Scientist: The site on this SRPBCC family protein from Azospirillum mixes greasy helix and loop surfaces with exposed backbone and charged side chains. A nanobody has to cover the nonpolar parts without stranding the polar groups it takes away from water.

The target sequence is: MRKLFAATAALLLTAAPALAAPAKATKSTQVTESVRLSVPVDQVWPSVGPFCGLSDWHPAVEKCELRQDAKGQLRLITVKGGGVIEERLLSASDTQHRITYSILSSLLPVKDYTATLSATPSGKGTKLVWTARFTPNGASEAEAKKVISGIFTSGFDGLKQRLGAQ

The starting nanobody is: QVQLVESGGGLVQSGDSLRLSCTASGRLDNFFLIGWYRQAPGKRRELVADILYGVYKKYADSVKGRFTISRDNTKDTVYLQMNSLKPEDTAVYYCNAINRSTGPDYWGKGTQVTVSS

The two are predicted to dock like this:
């Protein structure tokens, strides 16, 4: 008679490791949003180019304050509903109509975040493009992307209303 | 103009559960942040829970693990499920919605929750 060693019960796994799945969210991802405005770039850029200009057009922003340290300029954004986002200006060009910045700290579900906001002529109007690259943090990739996309599209809607543009 | 109407408050005993509802007269997708605040007598209004862009949930430390925020877009309603209620959860609970574009933000009139020992 063969003794059957059915070790199927040996798979009494400490199934607790399933909660360690956040390692799947370590890969970087990208969000790009764009909008066309019916007004020319030189009417758009005075609102977009100043680093704390977003407090005048982004509906989620309660307040923005400029700071300076040894690494350059940064902004402190007080968000409606609470919280502060701290962002570093990485580069700016008023001739190319482009700003690039990173997040130093936030409650957003991202890390290693860098973004560019740029404006180019589009017929008699302007095309705005807002691109972020980041790693999801504290949320799934899909959730983090939806939050960042929502921030960008909310900002574009605020600019349209501020500028009376379509 | 949007109205927010809270319901589901009442008097309960410690350890009980209660579900609050906040129904909007407009679409929930018009708001980037929707949530619940509470104010006990003599205290500042404090965040309880909110949902950012319909997906990212945040909770006050005092309610984590006991309270759950959720939404139903087909009913334009946000819920607060409150489990294991404590006397210190006694407050007026307010719904708040922050417009995703330029426009007003909204507060409900509040609903009373009273937790007896």
């Amino acid at each position: 008679m063969r003794k059957l060693f059915a070790a199927t019960a040996a798979l009494l796994l400490t199934a607790a490791p399933a909660l360690a799945a956040p390692a799947k969210a370590t890969k970087s991802t990208q969000v790009t949003e764009s909008v066309r405005l019916s007004v020319p770039v030189d009417q758009v850029w005075p609102s977009v180019g100043p680093f704390c200009g977003l407090s005048d057009w982004h509906p989620a922003v309660e307040k923005c304050e400029l700071r300076q340290d040894a690494k350059g300029q940064l902004r402190l954004i007080t968000v409606k509903g609470g919280g502060v986002i701290e962002e570093r200006l990485l580069s700016a060009s008023d001739t190319q109509h482009r700003i690039t910045y990173s997040i130093l700290s936030s409650l957003l579900p991202v890390k290693d975040y860098t973004a560019t906001l740029s404006a180019t002529p589009s017929g008699k109007g302007t095309k705005l493009v807002w691109t972020a690259r980041f790693t999801p943090n504290g949320a799934s990739e899909a959730e983090a992307k939806k939050v960042i996309s929502g921030i960008f599209t909310s900002g574009f809607d605020g600019l349209k209303q501020r500028l009376g543009a379509q | 103009q949007v109205q927010l109407v809270e319901s589901g408050g009442g008097l309960v005993q410690s350890g009980d559960s209660l579900r609050l509802s906040c129904t909007a007269s407009g679409r929930l997708d018009n708001f980037f942040l929707i949530g619940w605040y509470r104010q006990a007598p003599g205290k500042r209004r404090e965040l309880v829970a909110d949902i950012l862009y319909g997906v990212y949930k945040k909770y006050a430390d005092s309610v984590k693990g006991r309270f759950t925020i959720s939404r139903d877009n087909t009913k334009d309603t946000v819920y607060l499920q409150m489990n294991s209620l404590k006397p210190e959860d006694t407050a007026v609970y307010y719904c708040n919605a922050i417009n995703r574009s330029t426009g007003p933000d909204y507060w409900g009139k509040g609903t009373q929750v009273t937790v007896s020992s």

Numbering runs sequentially along each chain, with no antibody scheme. How are the replacements judged?

Colleague: Each variant is compared with the baseline, the best design so far. The structures and all effects on binding are computed, reflecting how a structure prediction model rates the interface, and none is measured.

Scientist: What does D105E do in the binder's CDR3?

Colleague: It scores far below the baseline. D105 only grazes the target's K80, and with glutamate the model cannot place the binder reliably. The charge is unchanged, and so faint a contact doesn't explain the drop.

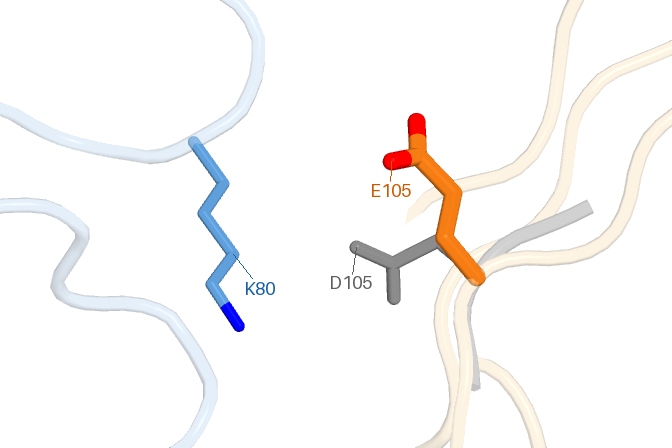
D105E near the target's K80, with the old side chain gray, the new one orange and target residues blue. Dashes in these pictures mark polar contacts in a single prediction; the text follows the consensus of the predictions, so the two can differ.

Scientist: And Y56W in CDR2?

Colleague: It scores about level with the baseline, so tyrosine stays. Y56 lies against the target's loop residues P109 and A139. Tryptophan keeps those, reaches G138 and V147, and hydrogen bonds to the backbone of L107. Either aromatic ring seems to suit this patch, and the extra contacts bring no predicted gain.

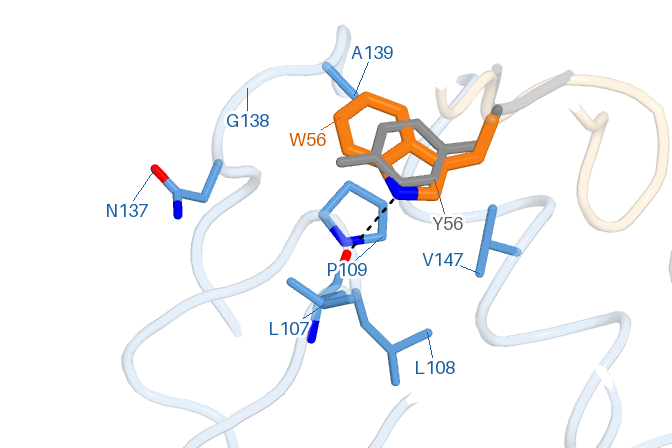
Y56W among the target's L107, L108, P109, N137, G138, A139 and V147.

Scientist: What about I98T with S101I, both in CDR3?

Colleague: The pair scores far below the baseline, and the binder sits differently. I98 rests against the target's K80, whose long hydrocarbon stem can suit a nonpolar partner, whereas threonine finds no lasting contact. S101 skims the target's P59, D157 and Q161, while isoleucine settles on P59. This variant cannot separate their effects.

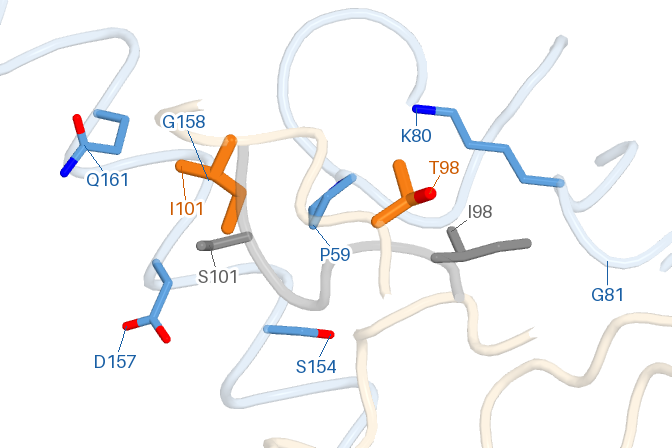
I98T and S101I with the target's P59, K80, G81, S154, D157, G158 and Q161.

Scientist: How does D105S fare?

Colleague: Far below the baseline. Serine gives up the faint touch on the target's K80. The binder's F32 gains contact with P59, but its L52 leaves V147, and the side-chain hydrogen bonds from R100 to S154 and T102 to Q161 disappear. The lost charge may matter, but glutamate keeps it and also drops in this background.

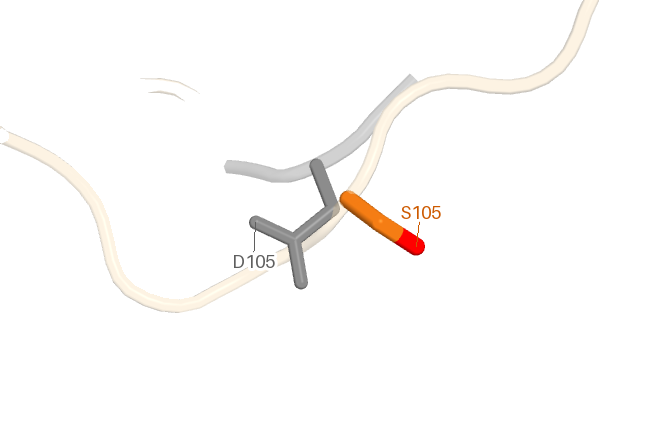
D105S, with the old binder laid onto the new pose and no target residue close enough to draw.

Scientist: Suppose CDR3 takes I98P and R100L.

Colleague: That variant scores far below the baseline, with no dependable binding pose. Besides I98's contact with the target's K80, it replaces an arginine that hydrogen bonds to T153 and S154 and forms a salt bridge with D157. A leucine side chain can do neither, and proline restricts the backbone, so either could be responsible.

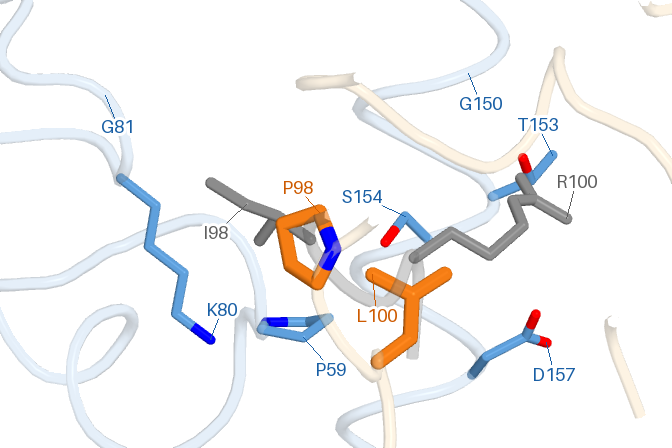
I98P and R100L with the target's P59, K80, G81, G150, T153, S154 and D157.

Scientist: What happens with N30D in CDR1 and K58R in CDR2?

Colleague: Together they score above the baseline, and both are carried forward. Binder position 30 has no persistent target contact either way. K58 has none either, while arginine brushes the target's G81, G82 and L107. Meanwhile the binder's R100 loses its side-chain hydrogen bond to S154. Arginine's reach may help at 58, but neither replacement is isolated.

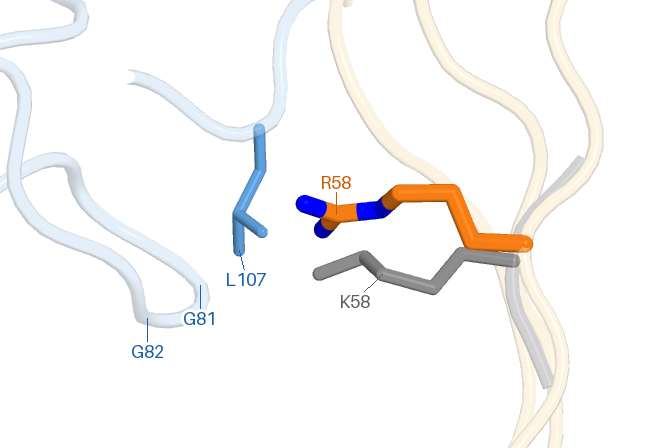
K58R beside the target's G81, G82 and L107.

Scientist: And S101I on its own?

Colleague: It scores below the new baseline. Serine lightly touches the target's P59, whereas isoleucine presses against D157, and the neighboring binder residue T102 loses its contact and side-chain hydrogen bond with Q161. A branched hydrocarbon is plausibly a poor fit along this polar stretch of helix.

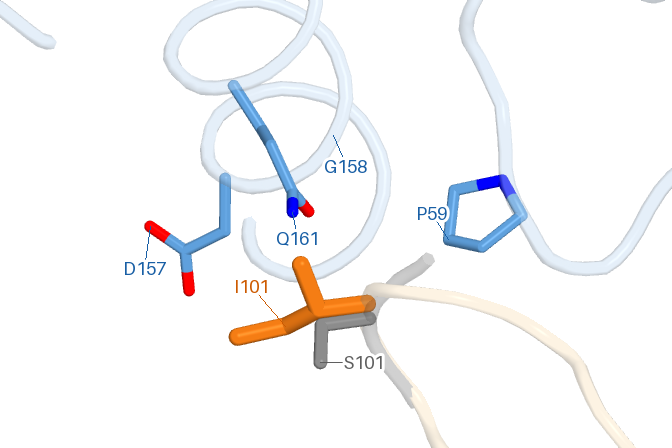
S101I with the target's P59, D157, G158 and Q161.

Scientist: Where does R100Q land?

Colleague: Far below the baseline. The binder's backbone still hydrogen bonds to the target's S154, but arginine's bond to T153 is gone, and the binder's F32 comes off K80. Glutamine is polar but shorter and neutral, which suggests that the position needs arginine's reach, its charge or both.

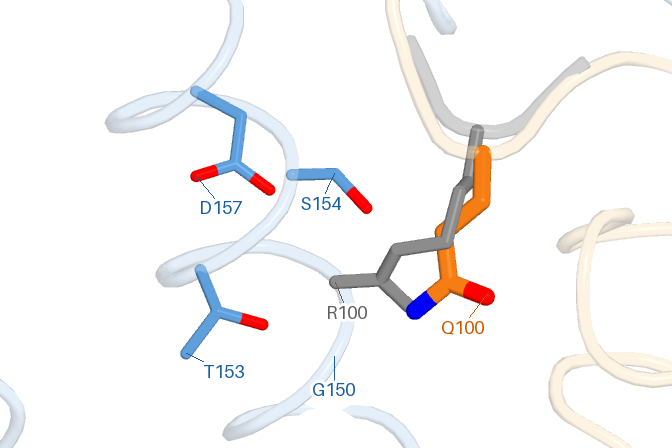
R100Q with the target's G150, T153, S154 and D157.

Scientist: What does Y53S do in CDR2?

Colleague: It scores far below the baseline. Y53 covers V147, G150 and I151 on the target's helix and hydrogen bonds to S154 and the backbone of G150. Serine touches just K146 and V147. The binder's F32 shifts from K80 onto G150 and I151, its Y37 bonds to the G82 backbone, and its L52 leaves V147. Glycine leaves room for a ring to lie close to the helix, and this rearrangement apparently cannot substitute for tyrosine there.

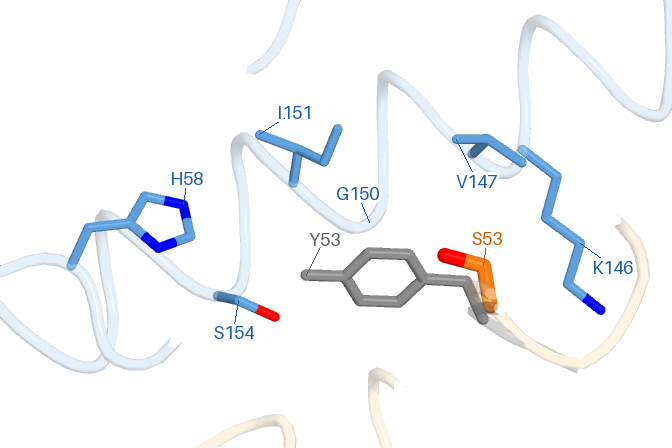
Y53S with the target's H58, K146, V147, G150, I151 and S154.

Scientist: How about V55A in the same loop?

Colleague: This one scores above the baseline and takes its place. Alanine keeps valine's contacts with the target's E143 and K146, and the binder's L33 now meets G81. A methyl group seems sufficient beside those charged side chains, and less bulk may let the binder seat better.

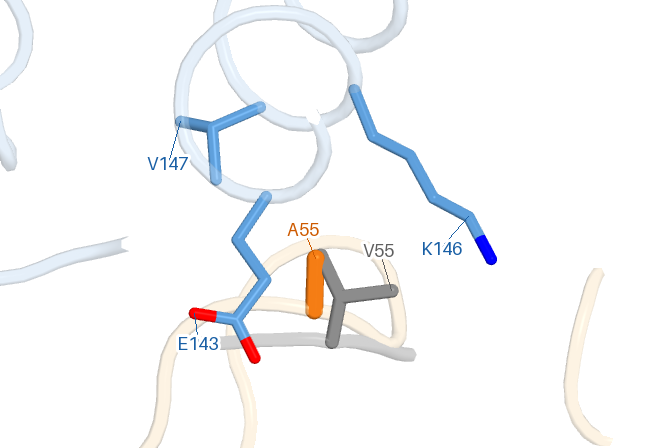
V55A beside the target's E143, K146 and V147.

Scientist: What comes of L33K in CDR1?

Colleague: It scores below the baseline. Lysine still lies against the target's G81, but the binder's L52 loses V147 and its Y53 loses the bond to the G150 backbone. A positive charge near the target's K80 may be unwelcome, or leucine may help support CDR2.

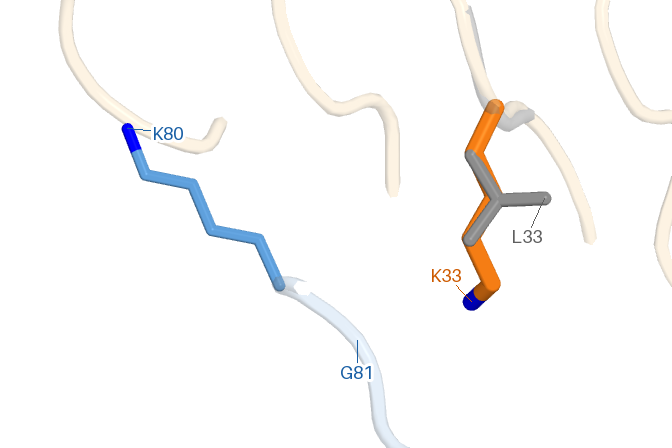
L33K beside the target's K80 and G81.

Scientist: What does D105E do on the present baseline?

Colleague: Here it scores above the baseline and is kept. Neither acid holds a steady contact with the target. The binder's S101 gains contact with D157, while its R100 loses a salt bridge to that residue. These contacts don't explain the reversal, but the earlier drop evidently doesn't carry over to a background with N30D, K58R and V55A.

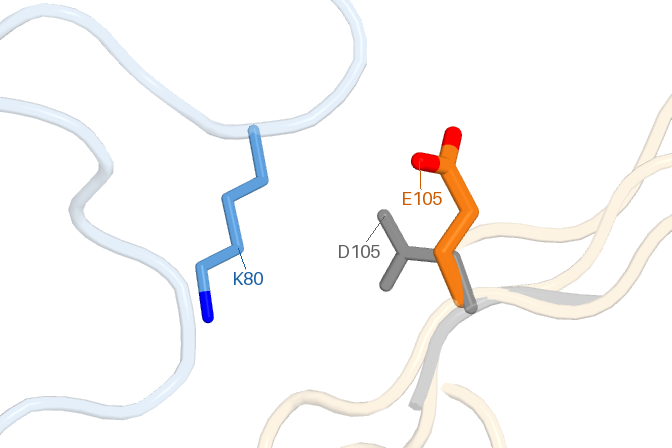
D105E shown with the target's K80.

Scientist: And R100F?

Colleague: The variant falls far below the baseline. Arginine hydrogen bonds to the target's T153 and G150 backbone, and its own backbone bonds to S154. Phenylalanine merely rests on S154. The binder also loses L33's contact with G81, L52's with V147 and Y53's bond to G150. Taken with glutamine, this suggests that neither bulk nor polarity alone replaces arginine.

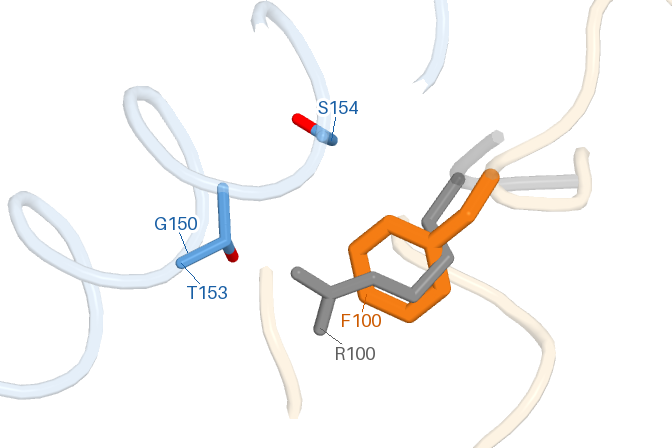
R100F with the target's G150, T153 and S154.

Scientist: What about F32W in CDR1 with G54W in CDR2?

Colleague: They score far below the baseline, and the prediction settles on no trustworthy pose. In the baseline, F32 sits against the target's A60 and K80, and G54 just grazes K146. The larger rings may crowd the interface, or the loop may need glycine's flexibility, but the pair doesn't reveal which.

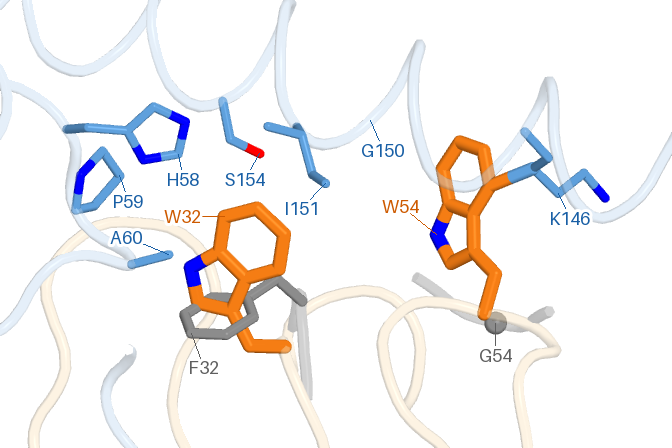
F32W and G54W with the target's H58, P59, A60, K146, G150, I151 and S154.

Scientist: How do Y53E and A55Y fare together?

Colleague: Far below the baseline, with the binder's placement uncertain. Glutamate puts a charge where tyrosine covers the target's V147, G150 and I151, and the new tyrosine adds bulk where alanine meets E143 and K146. Both concerns fit earlier variants, though neither is isolated here.

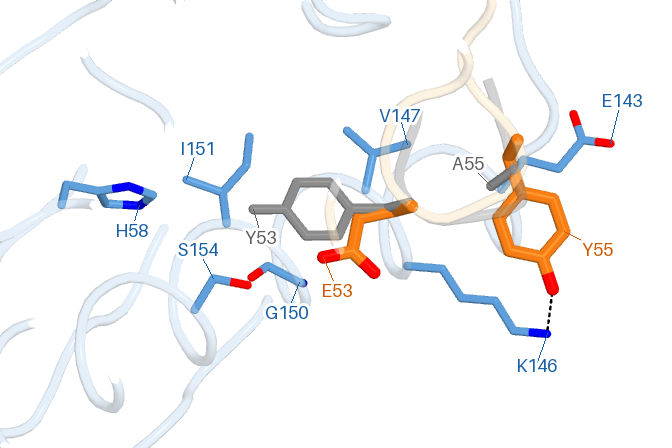
Y53E and A55Y with the target's H58, E143, K146, V147, G150, I151 and S154.

Scientist: And Y53F?

Colleague: It scores far below the baseline. Phenylalanine still covers the target's V147, G150, I151 and S154, but the hydrogen bonds to G150 and S154 vanish. The binder's Y56 trades A139 for L107, its L52 leaves V147, and its G103 loses a backbone bond to K80. R100 gains packing against S154 and regains its D157 salt bridge without rescuing the variant. Since serine also drops, the position appears to need both the ring and the hydroxyl at its tip.

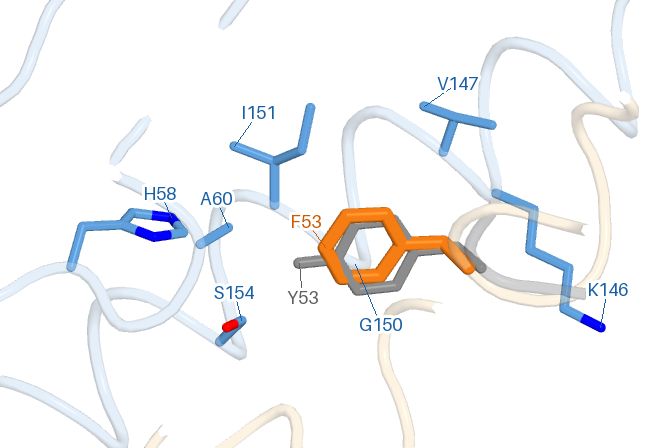
Y53F with the target's H58, A60, K146, V147, G150, I151 and S154.

Scientist: Which design comes out best overall?

Colleague: The one carrying N30D, V55A, K58R and D105E. It scores far above the start, with a confidently predicted interface.

Its sequence is: QVQLVESGGGLVQSGDSLRLSCTASGRLDDFFLIGWYRQAPGKRRELVADILYGAYKRYADSVKGRFTISRDNTKDTVYLQMNSLKPEDTAVYYCNAINRSTGPEYWGKGTQVTVSS

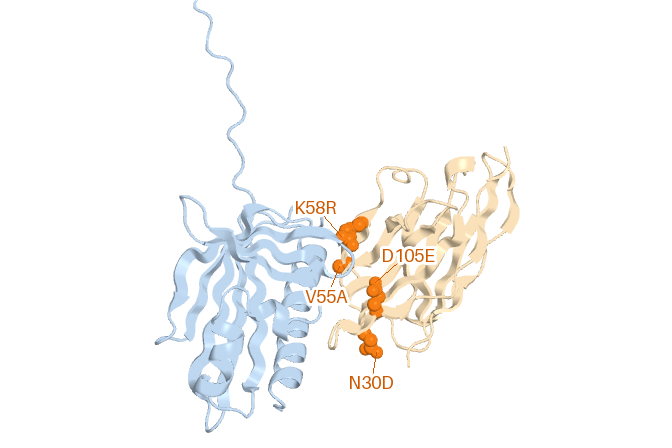
The whole final complex, with the target pale blue, the binder pale orange and side chains that differ from the start as orange spheres.

Scientist: So what does this target want from a binder?

Colleague: The predictions favor tyrosine at binder position 53 and arginine at 100, both hydrogen bonding to the target helix around G150 to S154. Beside them, they favor small alanine at 55 against E143 and K146, and serine over isoleucine at 101, where it bonds to D157. Either tyrosine or tryptophan at 56 can cover P109 and A139.

The binder's nonpolar F32, L33 and I98 cover the target's A60, K80 and G81, and its L52 meets V147, though only L33 is tested alone. The binder's R58 bonds to the G81 backbone and its G103 backbone to K80. The predicted benefit of R58 is inseparable from D30, and that of E105 depends on the background.

The predictions argue against removing the ring or hydroxyl at 53, replacing arginine at 100, putting lysine at 33, or enlarging 32 and 54 together. They also give no reason to count on an added contact or salt bridge to improve a design by itself.